The starting design was a helical minibinder of 92 residues, set against a YcgL domain-containing protein from Gammaproteobacteria, NCTC12872_00483.

Target: MICAIYRSSKKEGMYLYIEKKEDFSSLPEELLNSFGKPQFAMLFNLKGEKQLRIASNDEVLNTIKQQGFYLQVPPLPENLLNSLK

Starting binder: MTREEVKKFFREFIEENIKENPEYANFYKEILKEGLENGFKDSLFKYAVDYYRIFFGLDDDDDELSEEEIEEQINLFAEAFAEVLLDLFLLQ

Predicted starting complex, target first:
Amino acid sequence: MICAIYRSSKKEGMYLYIEKKEDFSSLPEELLNSFGKPQFAMLFNLKGEKQLRIASNDEVLNTIKQQGFYLQVPPLPENLLNSLK
Amino acid sequence: MTREEVKKFFREFIEENIKENPEYANFYKEILKEGLENGFKDSLFKYAVDYYRIFFGLDDDDDELSEEEIEEQINLFAEAFAEVLLDLFLLQ
């Protein structure tokens, strides 16, 4: 599977993975509103030799098949940490 | 990472995607066109950030590097990306 990866316009370091370029129909409207206008970043082959750093390629692929998207959250954004304090 | 290692990453990444689906060449050609029209540094830096965050940015250790050091790595990524795009789509 080749997925399309989009950068969030509102949340720095957040990325959205979907199976079909420009098809956001599987996203809850509230999620898309908080994500902002998706900005295309790249195509990625989840079955290829290159590995994602944040999760296994198979985990991301299965999540997209199950719910229609995968949401990458930054591991520990400093702004989020400061908000929780 | 050396410049040659980063270029190898980008070449392999792009060639694999195009081999699986030749239509994806259009996405990379469009990025190359944007770089030619608007300047490679400005146009390709945002894509280099994406690749850095998705494949190489790990955790708090990246936050310990200065912003200038991180930007230097991302600029290396952007330069390598531009060179590979030129090789694949302009110099053929």

The binder sat mainly on its first and third helices. The first ran along target residues 43 to 50, with binder Phe13 against target Phe44. The third laid binder Tyr51, Ile54 and Phe55 around target Met42, while binder Asp50 paired with target Arg7. All structures and shifts in binding described here were computed, and none was checked by experiment. Changes are always in the binder, target residues are marked as such, and "the parent" is the best design at the time.

The first design was Arg53Ile. The arginine had lain against target Glu12, Gly13 and Tyr15, forming a salt bridge with the glutamate. The prediction was a better binder. Isoleucine kept only the contact with target Tyr15, which suggests that a compact hydrophobic group beside that ring was worth more than a flexible ion pair. This design became the parent.

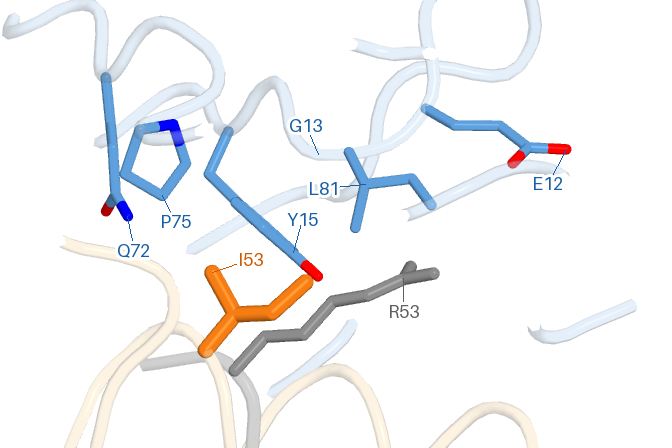
Arg53Ile near target Glu12, Gly13 and Tyr15, with the old side chain gray, the new one orange and target residues blue. Only one of the repeated predictions is pictured each time, with dashes for its possible hydrogen bonds; the discussion ignores those that don't recur across predictions.

In Ile53Leu + Asp59Val + Ile74Tyr, the old residues had respectively touched target Tyr15, paired with target Arg53 and grazed target Leu84. With these changes, the modelled complex weakened greatly. No reliable pose emerged, so the damage could not be traced to any one of them.

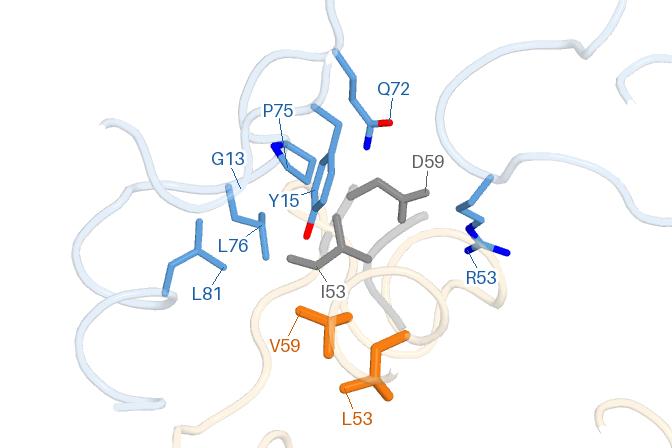
Ile53Leu + Asp59Val laid onto the parent's pose, near target Tyr15 and Arg53.

Glu20Ile + Tyr24Phe + Glu67Lys altered two hydrogen-bonding residues, Glu20 reaching target Asn45 and Tyr24 the backbone of target Leu43, along with Glu67 beside target Leu80. Predicted binding moved in neither direction, and the parent stayed. Both hydrogen bonds disappeared, but Ile20 still met target Ile2 and Phe24 met target Phe40 and Leu43, while Lys67 lay against target Ser83. Those bonds apparently contributed little.

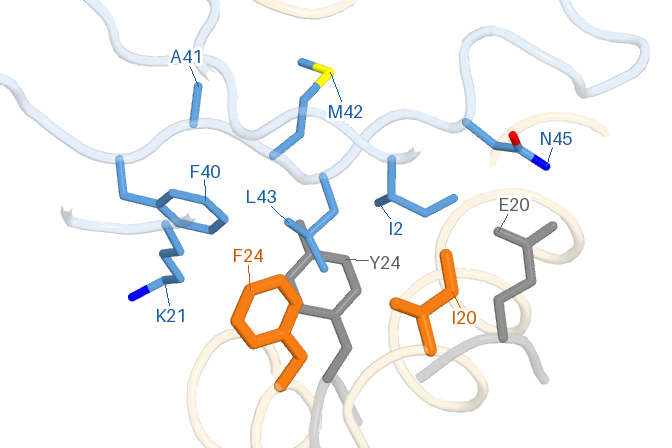
Tyr24Phe + Glu20Ile near target Ile2, Phe40, Leu43 and Asn45.

Next came Asn17Val + Phe27Val + Leu86Glu. Asn17 had only brushed target Leu43, Phe27 had rested on target Phe40 and Ala41, and Leu86 had no lasting contact. The combination helped predicted binding and became the parent. Val17 settled against target Leu43 and Phe44, and Val27 against target Lys21, Phe40 and Leu43, with Glu86 still clear of the target. Binder Glu16 also gained hydrogen bonds to target Asn45 and the Glu49 backbone. A closer hydrophobic fit around target Leu43 is plausible, though no single change can take the credit.

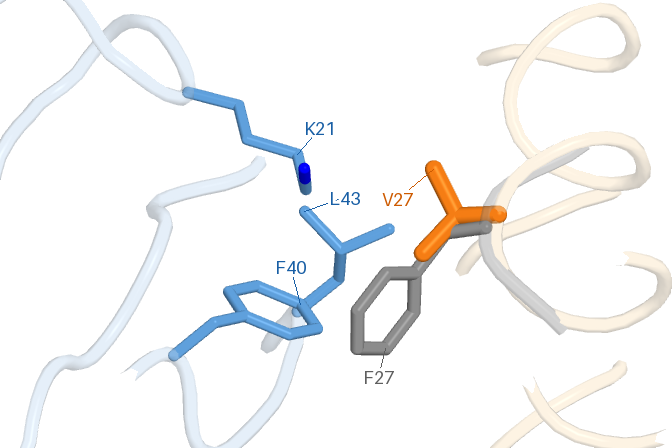
Phe27Val near target Lys21, Phe40 and Leu43, with the old binder laid onto the new pose.

Val17Ala shortened the side chain lying on target Leu43 and Phe44. It was expected to lower affinity. Alanine lost both contacts and only skimmed target Ile2, and binder Glu16 lost its bond to target Asn45. Valine's branched bulk probably helped seat the first helix, and it was retained.

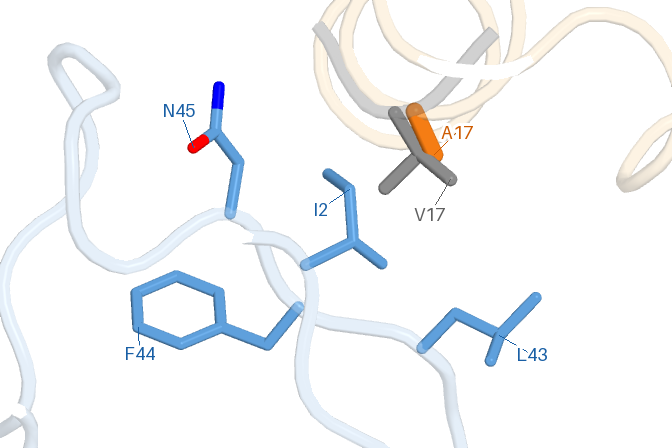
Val17Ala near target Ile2, Leu43, Phe44 and Asn45.

In Glu16Met + Val49Ile + Asp50Glu, Glu16 had bonded to the target's Asn45 to Glu49 stretch, Val49 had been free of the target, and Asp50 had bonded to target Arg7 and Tyr15. The result was probably a much worse binder. Glu50 preserved the aspartate's interactions and Ile49 stayed clear, but Met16 merely grazed target Asn45, and the first helix lost contacts with target Phe44 and Lys50. That makes position 16 the likeliest cause, although it was not isolated.

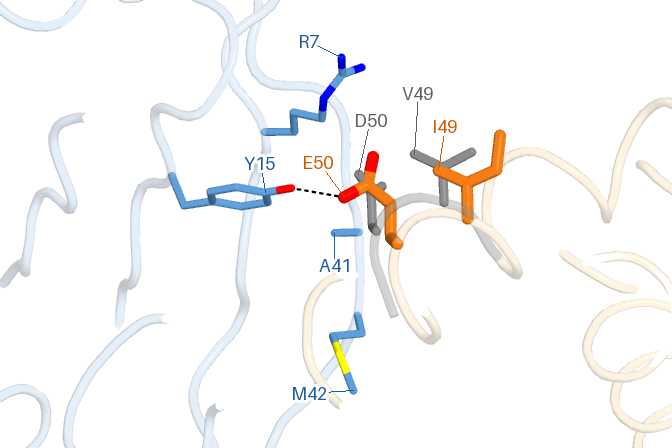
Asp50Glu + Val49Ile near target Arg7, Tyr15, Ala41 and Met42.

Phe13Ala + Tyr47Thr + Val49Ala removed a ring touching target Met42, Phe44 and Lys50, another touching target Ala41, and a valine with no partner. The modelled complex held about as before, and the parent was kept. All three smaller residues made only glancing contacts. Binder Glu12 gained contact with target Lys50 and binder Glu20 bonded to target Asn45, perhaps compensating, but Phe13 seemed less essential than its contacts implied.

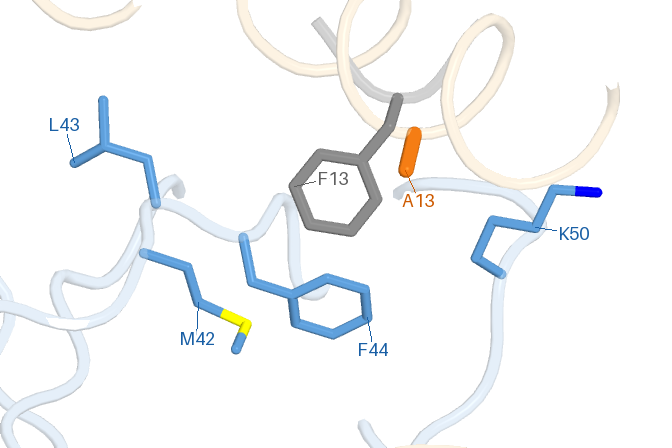
Phe13Ala near target Met42, Phe44 and Lys50.

Phe45Arg + Asp59Lys + Asp63Lys added positive charge. Of the old residues, only Asp59 had engaged the target, through a salt bridge to target Arg53. The predicted direction of binding was upward, and this became the parent. Lys59 lay against that same arginine, while Arg45 and Lys63 made no lasting contact. These contacts do not explain the gain, though reducing the binder's considerable negative charge may have mattered.

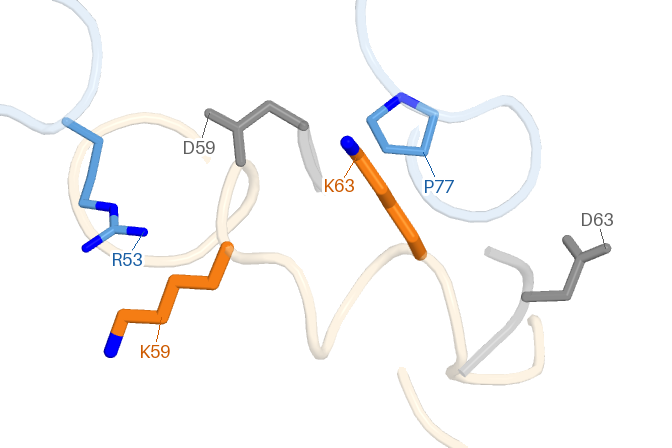
Asp59Lys + Asp63Lys near target Arg53 and Pro77, with the old binder laid onto the new pose.

Glu20Lys + Tyr24Glu + Asp50Leu replaced two neighbours of target Ile2 and the aspartate bonded to target Arg7 and Tyr15. It hurt predicted binding badly. Lys20 still reached target Ile2, but Glu24 touched only target Leu43, and Leu50 filled the aspartate's site without its salt bridge or hydrogen bond. Losing that polar anchor and placing a carboxylate on a hydrophobic patch could each have been costly.

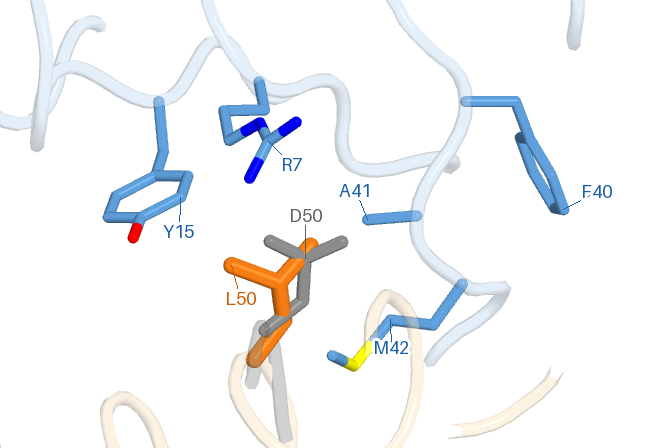
Asp50Leu near target Arg7, Tyr15 and Ala41.

Arg45Val + Tyr51Trp + Ile53Pro involved a residue away from the target, the tyrosine on target Met42 and the isoleucine on target Tyr15. Affinity was expected to fall sharply. Trp51 and Pro53 kept the same partners and Val45 gained none, so the contacts offer no explanation. Proline may have strained the third helix, or tryptophan may have fitted poorly.

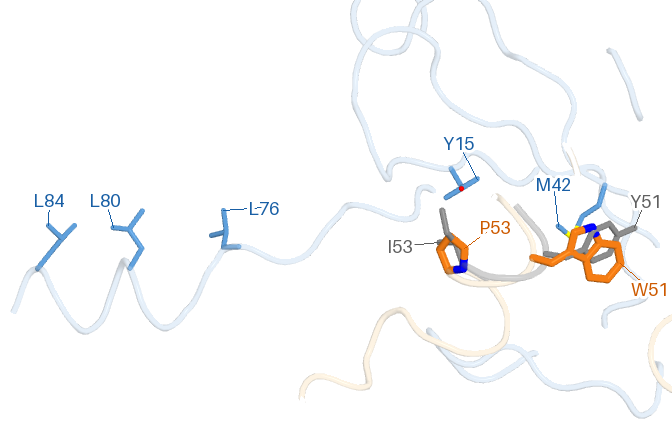
Ile53Pro + Tyr51Trp near target Tyr15 and Met42.

In Phe9Leu + Asp62Ser + Glu71Asp, only Phe9 had a target partner, Lys50. This was a neutral change by prediction and was not carried forward. Leu9 hardly reached the lysine and the other two remained out of contact, suggesting that the ring at this edge mattered little.

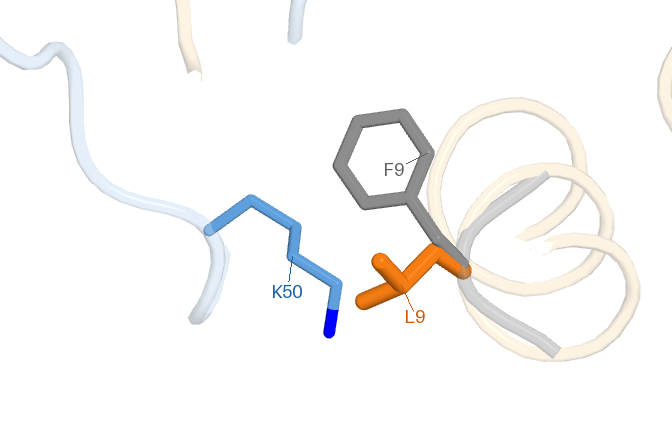
Phe9Leu beside target Lys50.

Phe13Lys + Glu16Lys + Arg45Lys changed the ring over target Met42, Phe44 and Lys50, the glutamate along target Asn45 to Glu49, and the unengaged arginine. The computed complex became far weaker, with no dependable pose to inspect. A lysine at 13 would have brought charge to a hydrophobic surface beside target Lys50, and one at 16 may have disrupted the glutamate's bonding.

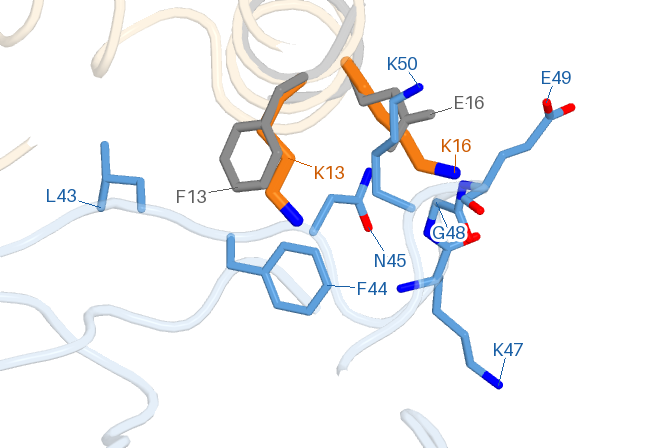
Glu16Lys + Phe13Lys laid onto the parent's pose, near target Phe44, Asn45, Glu49 and Lys50.

In Glu12Leu + Tyr51Gln + Glu67Trp, Glu12 had paired with target Lys50, Tyr51 had covered target Met42, and Glu67 had brushed target Ser83. Predicted binding went steeply downward. Leu12 left the target, Gln51 scarcely reached the methionine, and binder Glu16 and Val17 lost contacts too. Trp67 found target Leu80 and Leu84, but this peripheral gain apparently could not offset the losses at the main site.

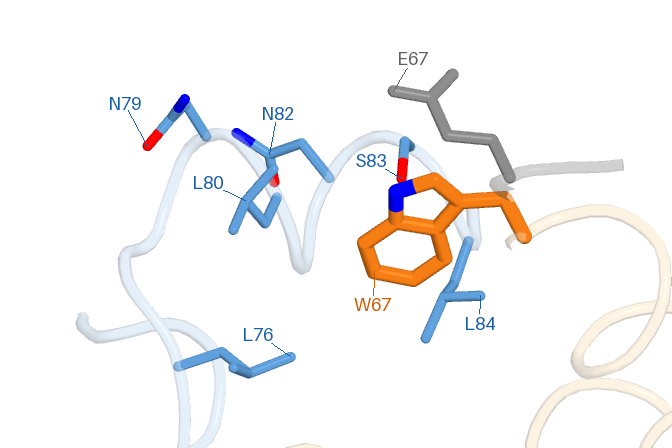
Glu67Trp near target Leu80, Ser83 and Leu84.

Tyr51Trp + Ile53Ser + Ser66His again changed the residues on target Met42 and Tyr15, together with a loop serine that had no partner. The set was predicted to hurt binding severely. Trp51 and Ser53 still touched the same residues, and His66 stayed clear. Serine offers an aromatic ring little hydrophobic surface, but Trp51 had now appeared in two poor designs and was equally suspect.

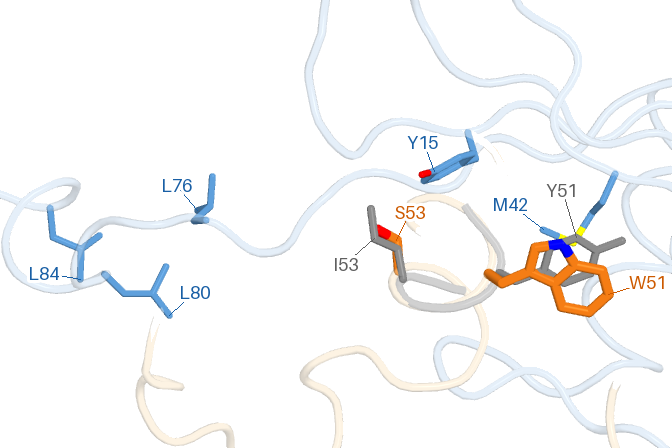
Ile53Ser + Tyr51Trp near target Tyr15 and Met42.

Ile54Leu altered the residue nestled among target Ile5, Tyr15 and Met42. It was expected to leave affinity intact, and the parent stood. Leucine kept these contacts and added a backbone hydrogen bond to target Arg53. The pocket seemed to accept either branching pattern at this size.

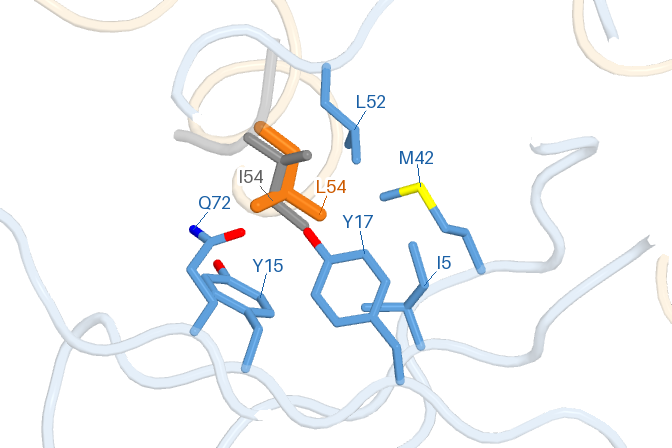
Ile54Leu among target Ile5, Tyr15 and Met42.

Phe13Leu + Val17Lys + Glu20Gln replaced the two residues on target Phe44 and the glutamate beside target Ile2. The prediction was a far worse binder, for which no convincing pose was found. Since earlier combinations had tolerated Ala13 and Ile20, the likeliest cause was lysine's charge at the hydrophobic site of Val17.

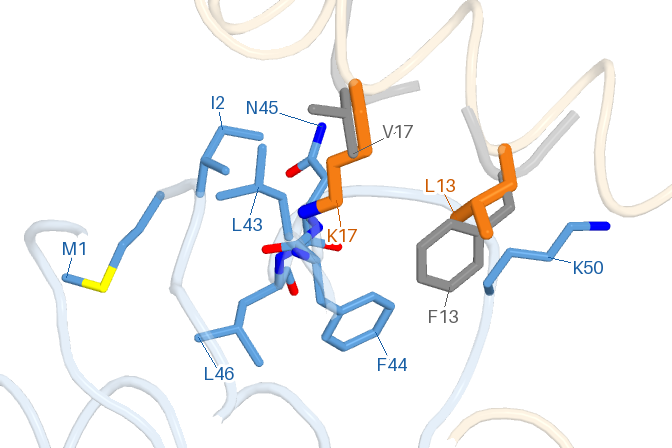
Val17Lys + Phe13Leu laid onto the parent's pose, near target Leu43, Phe44 and Lys50.

Ser66His was then tried alone, at a loop position with no lasting target contact. The modelled complex stayed about as strong, and the change was not kept. Histidine found no partner either, although nearby contacts shifted. This pointed to positions 51 and 53 as the source of the loss in Tyr51Trp + Ile53Ser + Ser66His.

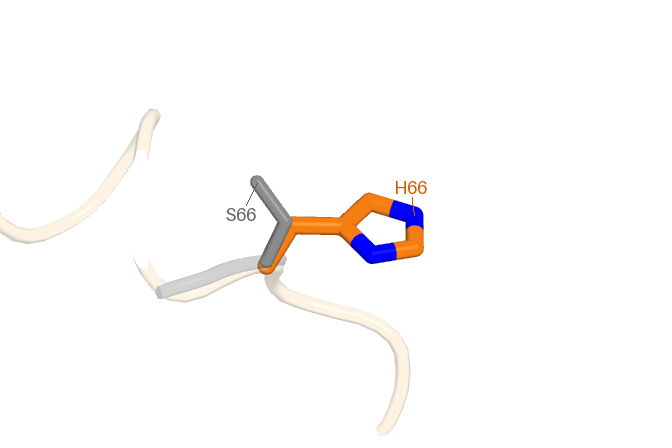
Ser66His, with no target residue close enough to draw.

Glu37Lys reversed a charge on the second helix, at a residue that had not engaged the target. Predicted binding showed no clear movement, and the parent remained. Lysine also stayed clear, so added positive charge did not appear to be a general route to improvement.

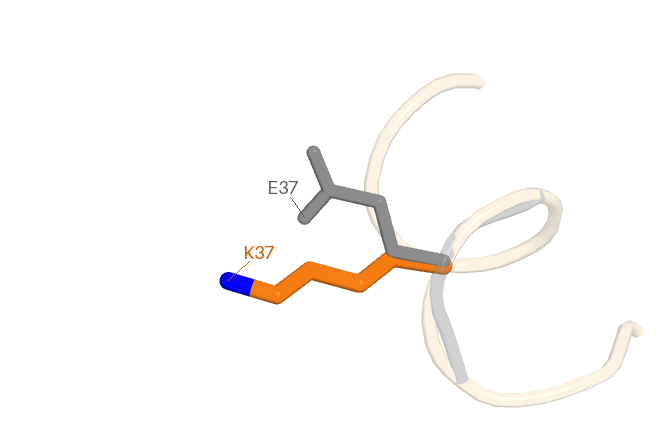
Glu37Lys, with no target residue close enough to draw.

In Tyr24Phe + Asp62Asn + Leu65Phe, only Tyr24 had touched the target, at Ile2 and Leu43. The combination was neutral for predicted binding and was not adopted. Phe24 kept both contacts and the others made none, again suggesting that the hydroxyl was dispensable.

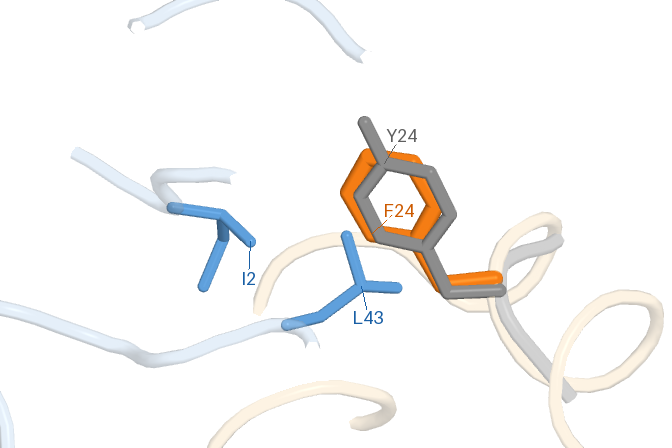
Tyr24Phe near target Ile2 and Leu43.

The best design overall carried Asn17Val + Phe27Val + Phe45Arg + Arg53Ile + Asp59Lys + Asp63Lys + Leu86Glu. It had a confidently modelled interface and was predicted to bind far better than the start.

Final binder: MTREEVKKFFREFIEEVIKENPEYANVYKEILKEGLENGFKDSLRKYAVDYYIIFFGLKDDDKELSEEEIEEQINLFAEAFAEVLEDLFLLQ

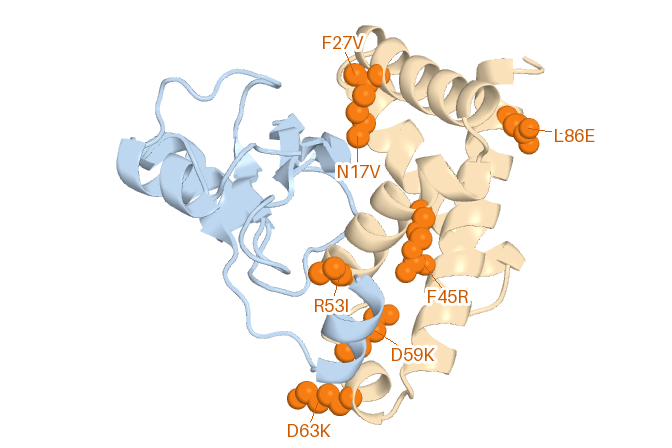
The final complex, with the target pale blue, the binder pale orange and side chains that differ from the start as orange spheres.

The predictions favor a binder that covers the target's hydrophobic strand from Phe40 to Phe44 and its neighbour Tyr15. The clearest evidence supports valine over alanine at binder position 17, against target Leu43 and Phe44, and isoleucine over arginine at 53, against target Tyr15. Position 54 takes isoleucine or leucine and position 24 takes tyrosine or phenylalanine. Binder Val27, Tyr51 and Phe55 complete this surface, though none was tested alone. Around it, combined changes argue for keeping an acid at binder position 50 for target Arg7 and Tyr15, Glu16 for the target backbone near Glu49, and perhaps Glu12 for target Lys50.

The predictions disfavor charged residues at binder positions 13, 17 and 24, tryptophan or glutamine at 51, and leucine, proline or serine at 53, although each appeared only alongside other changes. Binder positions 9, 37, 62, 65, 66 and 71 tolerated the substitutions tried but offered no predicted gain.